The binder, a 117-residue nanobody, covered a surface of large ribosomal subunit protein eL31 made up of a helix rich in lysine and arginine, neighbouring strands and two proline-containing loops. All structures and outcomes below were computed, and none was measured experimentally.

Target sequence: MAPKKGEKKKGRSAINEVVTREYTINIHKRIHGISFKRRAPRALKEIRKFAVKEMGTPDVRIDTRLNKAVWAKGVRNVPYRMRVRLSRKRNEDEDSPNKLYTLVTYVPVTTYKGLQTVNVDEN

Starting binder: EVQLVESGGGLVQPGGSLTLSCAASGFSISDYYLAWYRQAPGKKRELVAFIGDDGDTRYMDSVKGRFTISRDNAKNSVYLQMNSLRAEDTAVYYCAATSFYSGRSSWGQGTLVTVSS

Residues are numbered sequentially along each chain, not by an antibody scheme. Each step edited the running best, initially the starting binder.

## Step 1: Tyr101→Phe

Against the running best, Tyr101→Phe was predicted to roughly tie on binding and was not kept. This CDR3 residue exchanged a backbone hydrogen bond to target Arg48 for packing against target Lys45, while binder Arg58 gained a hydrogen bond to the backbone of target Glu54. These changes may have balanced out.

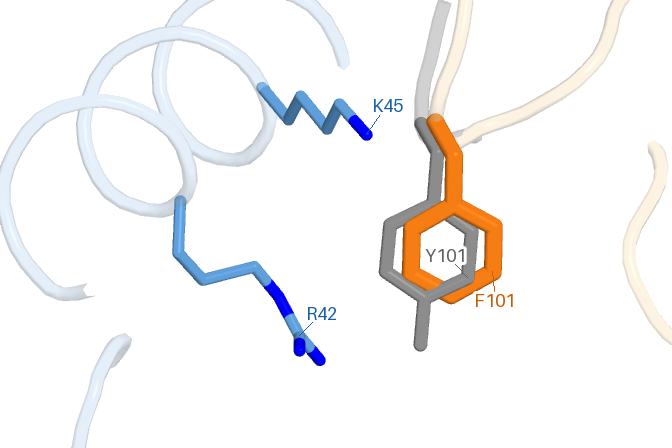
Tyr101→Phe near target Arg42 and Lys45, with the old binder laid onto the new pose, the old side chain gray, the new one orange and target residues blue. In every panel, a dashed line is a polar contact in that particular model; the discussion ignores those that don't recur across predictions.

## Step 2: Asp56→Asn

The binder bearing Asp56→Asn was expected to hold the target about as well as the running best, which stayed in place. The neutral amide in CDR2 gave up the aspartate's salt bridge and packing with target Lys53, and binder Arg58 lost its hydrogen bond to that lysine's backbone. These contacts apparently contributed little.

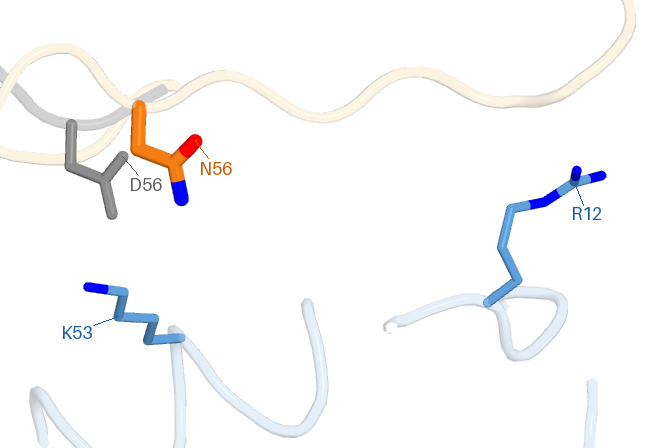
Asp56→Asn beside target Arg12 and Lys53.

## Step 3: Asp54→Asn and Thr98→Ser

Together, Asp54→Asn and Thr98→Ser left predicted binding essentially as it was, and neither was retained. Position 54 in CDR2 lost a marginal contact with target Lys49, and binder Tyr33 lost its hydrogen bond to that residue's backbone. In CDR3, serine rested against target Pro58 as threonine had.

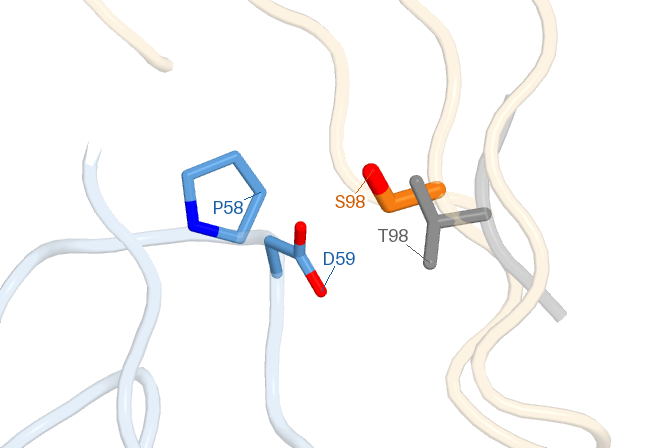
Thr98→Ser beside target Pro58 and Asp59.

## Step 4: Tyr33→Phe

After Tyr33→Phe, the complex was predicted to form about as readily, so the running best stood. Removing the hydroxyl from this CDR1 residue cost the hydrogen bond to the backbone of target Lys49, and binder Tyr101 lost its bond to target Arg48. The ring still lay against target Lys49 and Val52, which may have mattered more.

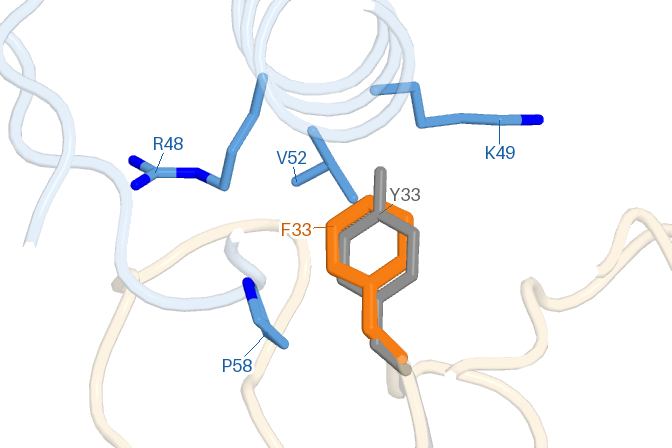
Tyr33→Phe among target Arg48, Lys49, Val52 and Pro58.

## Step 5: Asp56→Thr

With Asp56→Thr in place, the modelled binder bound about equally well, and the edit was dropped. Threonine only grazed target Arg12 and Lys53, forfeiting the salt bridge. Binder Asp31 gained one with target Lys45, while binder Tyr101 lost its bond to target Arg48. The charge at position 56 again seemed dispensable.

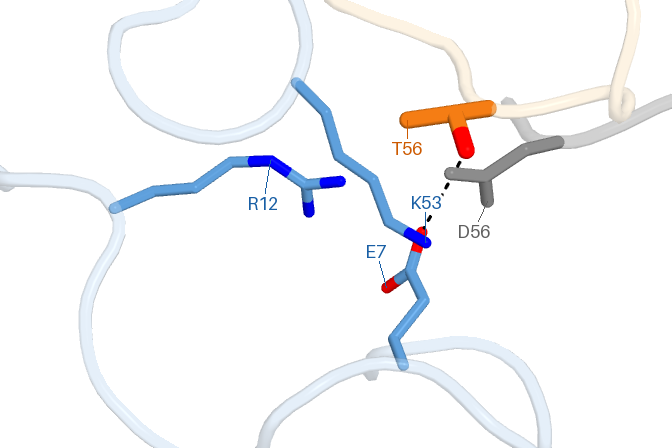
Asp56→Thr with target Glu7, Arg12 and Lys53.

## Step 6: Gly103→Tyr

Against the running best, Gly103→Tyr lost on predicted binding and was discarded. The CDR3 glycine had made only light contact with target Arg48. The variant could not be placed reliably on the target, so crowding by the large ring remained a conjecture.

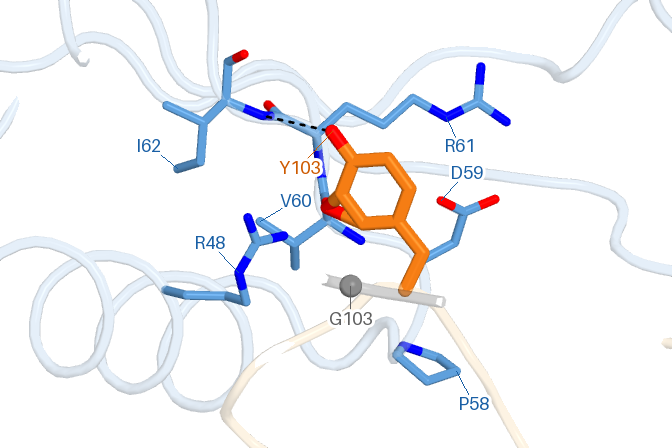
Gly103→Tyr with target Arg48 and the stretch from Pro58 to Ile62.

## Step 7: Asp53→Tyr

The binder bearing Asp53→Tyr was predicted to hold the target less well than the running best and was set aside. The CDR2 aspartate had formed salt bridges with target Lys45 and Lys49, which a neutral ring cannot do. That loss was a plausible cause, although the variant's position on the target was uncertain.

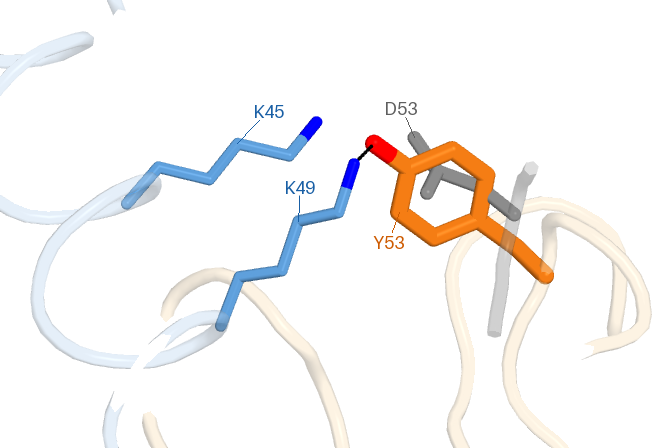
Asp53→Tyr beside target Lys45 and Lys49.

## Step 8: Gly103→Pro

Gly103→Pro left computed binding about unchanged and was not adopted. Proline brushed target Val60 as well as Arg48, apparently fitting without adding much. Among hydrogen bonds to the target backbone, binder Arg58 gained one to Glu54 and binder Tyr33 lost its own to Lys49.

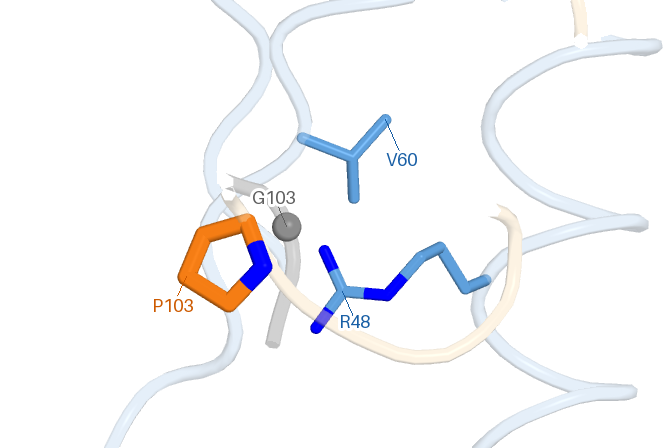
Gly103→Pro beside target Arg48 and Val60.

## Step 9: Phe50→Gln

Following Phe50→Gln, the complex was expected to form about as readily, and the starting binder remained the running best. Glutamine kept this CDR2 position against target Gly56 but lost the ring's contact with target Val52. A new hydrogen bond from binder Arg58 to the backbone of target Glu54 may have compensated.

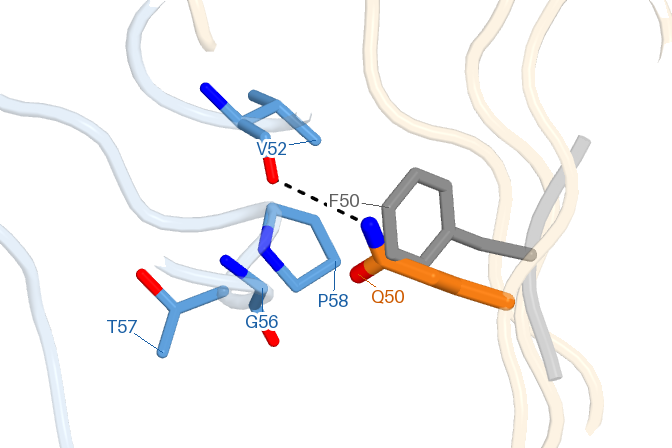
Phe50→Gln with target Val52, Gly56, Thr57 and Pro58.

## Step 10: Thr98→Phe

With Thr98→Phe in place, the binder was predicted to bind far better and became the running best. Threonine had contacted target Pro58 alone, whereas phenylalanine also reached Asp59. Binder Tyr33 and Phe50 now met that proline too, although Tyr33 lost its hydrogen bond to target Lys49. Binder Lys44 gained one to the backbone of target Ser96.

Proline rings stack well against aromatic faces, so enclosing target Pro58 probably drove the gain. Neither threonine nor serine offered such a surface.

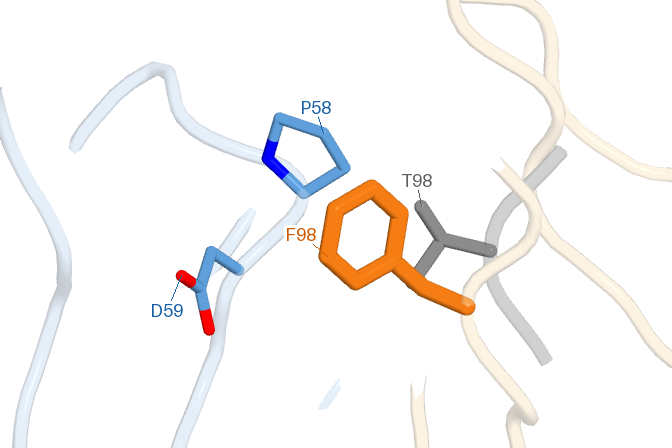
Thr98→Phe beside target Pro58 and Asp59.

## Step 11: Asp53→Lys and Arg58→Ser

Against the running best, Asp53→Lys with Arg58→Ser lost heavily on predicted binding and was rejected. Position 53 now placed a positive charge near target Lys45, its former salt-bridge partner. Serine lost the arginine's hydrogen bond to the backbone of target Lys53 and only skimmed target Ile15. The binder shifted, bringing its Lys44 near the like-charged target Arg90 and breaking framework hydrogen bonds to target Ser96 and Pro97. Repulsion probably contributed, but the two edits' effects could not be separated.

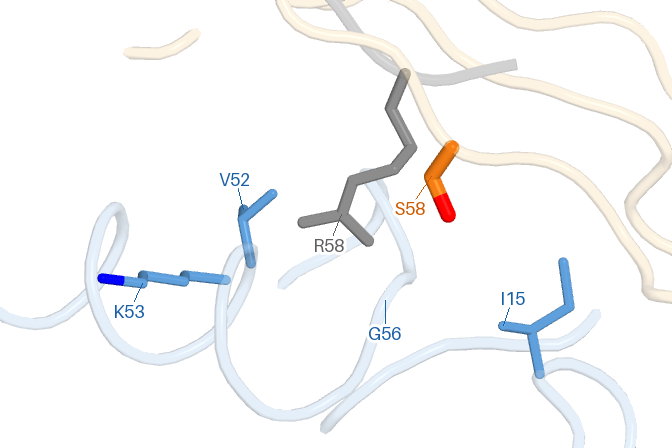
Arg58→Ser with target Ile15, Val52, Lys53 and Gly56.

## Step 12: Gly103→Asn

The binder bearing Gly103→Asn was predicted to hold the target better than the running best, and replaced it. Glycine had scarcely reached target Arg48 and Val60. Asparagine hydrogen-bonded to target Arg48 and the backbone of Ile62, and lay against Arg61. Its compact amide, both donor and acceptor, seemed well suited to linking helix and strand. In the framework, binder Tyr37 gained a hydrogen bond to target Asn98, while binder Lys44 and Arg45 lost bonds to that loop's backbone.

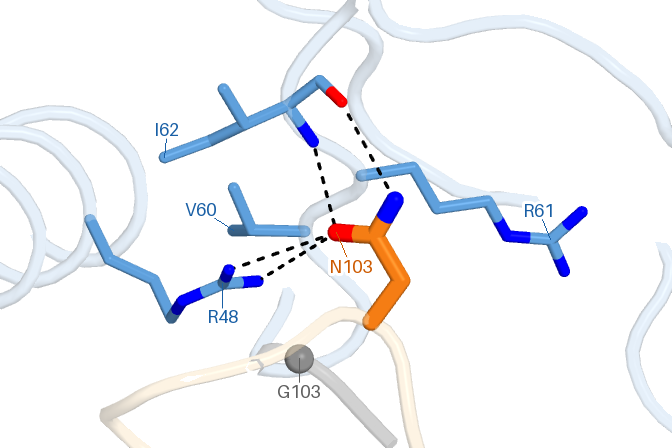
Gly103→Asn among target Arg48, Val60, Arg61 and Ile62.

## Step 13: Asp53→Trp

Asp53→Trp weakened predicted binding and was not kept. Tryptophan surrendered the salt bridge to target Lys45 and found no lasting contact in return. Binder Tyr37 also let go of target Asn98, although binder Lys44 and Trp107 gained packing along that loop. As with tyrosine, bulk appeared a poor substitute for negative charge here.

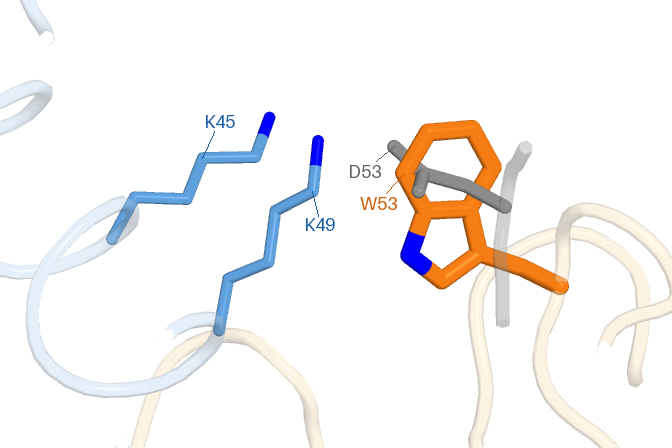
Asp53→Trp beside target Lys45 and Lys49.

## Step 14: Phe100→Asp and Asn103→Asp

After Phe100→Asp and Asn103→Asp, the complex was expected to form far less readily, and both were dropped. Binder Asp100 made a salt bridge with target Arg48, but lacked the phenylalanine's backbone hydrogen bond to it and its packing against target Lys45. Binder Asp103 kept none of the asparagine's contacts, and the intervening Tyr101 and Ser102 also lost contacts with the helix. Adding acids opposite a basic surface apparently did not make up for a loosened CDR3, though neither edit could be blamed alone.

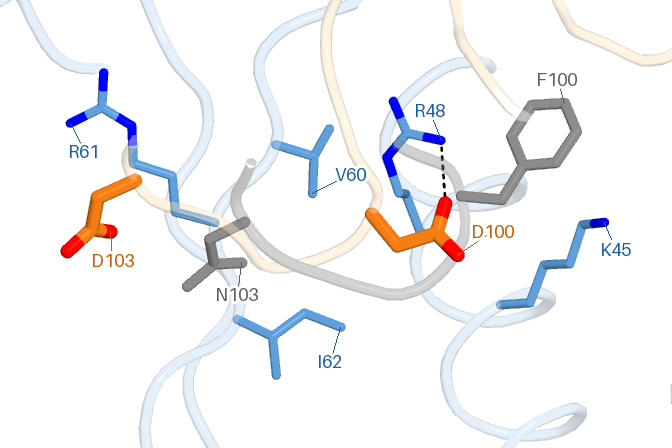
Phe100→Asp and Asn103→Asp with target Lys45, Arg48, Val60, Arg61 and Ile62.

## Step 15: Asn103→Trp

With Asn103→Trp in place, the modelled binder bound far worse, so asparagine stayed. Tryptophan lost the amide's hydrogen bonds and made only glancing contact with target Arg48, Asp59, Val60 and Arg61. Binder Tyr37 again parted from target Asn98. Together with the tyrosine result, this suggested that large rings fitted poorly at position 103.

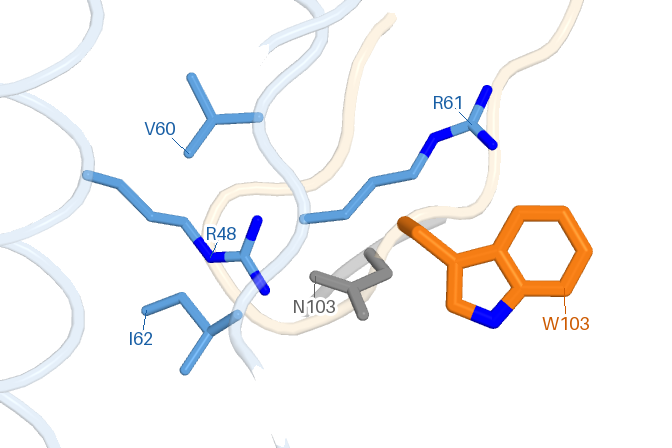
Asn103→Trp among target Arg48, Val60, Arg61 and Ile62.

## Step 16: Phe50→Tyr and Phe100→Val

Against the running best, Phe50→Tyr with Phe100→Val won on predicted binding, and both were carried forward. Tyrosine stayed against target Val52 and Pro58 but no longer met Gly56. Valine preserved the packing against target Lys45 and the backbone hydrogen bond to Arg48. The contacts did not explain the gain, and neither edit was tested alone.

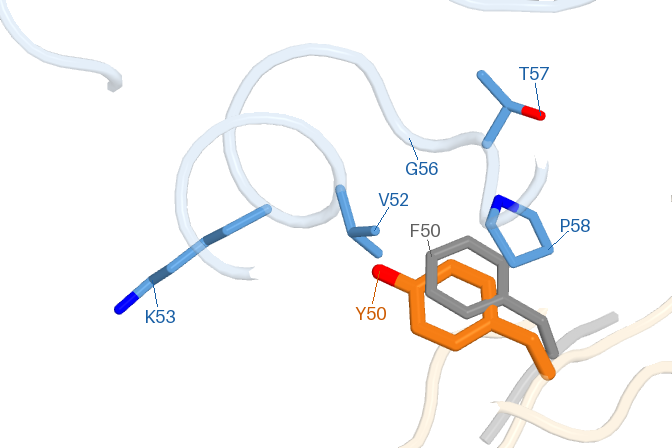
Phe50→Tyr with target Val52, Lys53, Gly56, Thr57 and Pro58.

## The final design and the target's preferences

The best design overall carried Phe50→Tyr, Thr98→Phe, Phe100→Val and Gly103→Asn, and was predicted to bind far better than the starting binder.

Final binder: EVQLVESGGGLVQPGGSLTLSCAASGFSISDYYLAWYRQAPGKKRELVAYIGDDGDTRYMDSVKGRFTISRDNAKNSVYLQMNSLRAEDTAVYYCAAFSVYSNRSSWGQGTLVTVSS

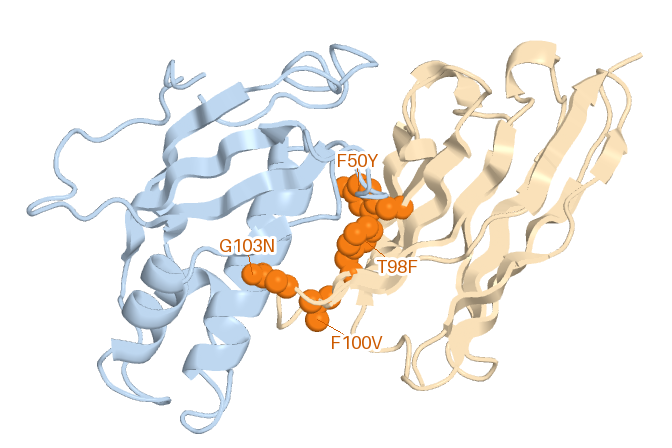
The whole final complex, with the target pale blue, the binder pale orange and side chains that differ from the start as orange spheres.

The predictions favored an aromatic ring at binder position 98, joining Tyr33, Leu47 and Tyr50 around target Pro58. They also favored a small neutral amide at 103, reaching target Arg48 and the Ile62 backbone, and an acid at 53 facing target Lys45. At 100, either nonpolar side chain kept CDR3 against the helix, while binder Arg45 and Trp107 covered the loop around target Pro97.

The charge at binder position 56 and the hydroxyls at 33 and 101 appeared to matter little in the starting binder. The predictions argued against large rings at 53 or 103 and, on the evidence of paired edits only, against lysine at 53 with serine at 58, or acids at both 100 and 103.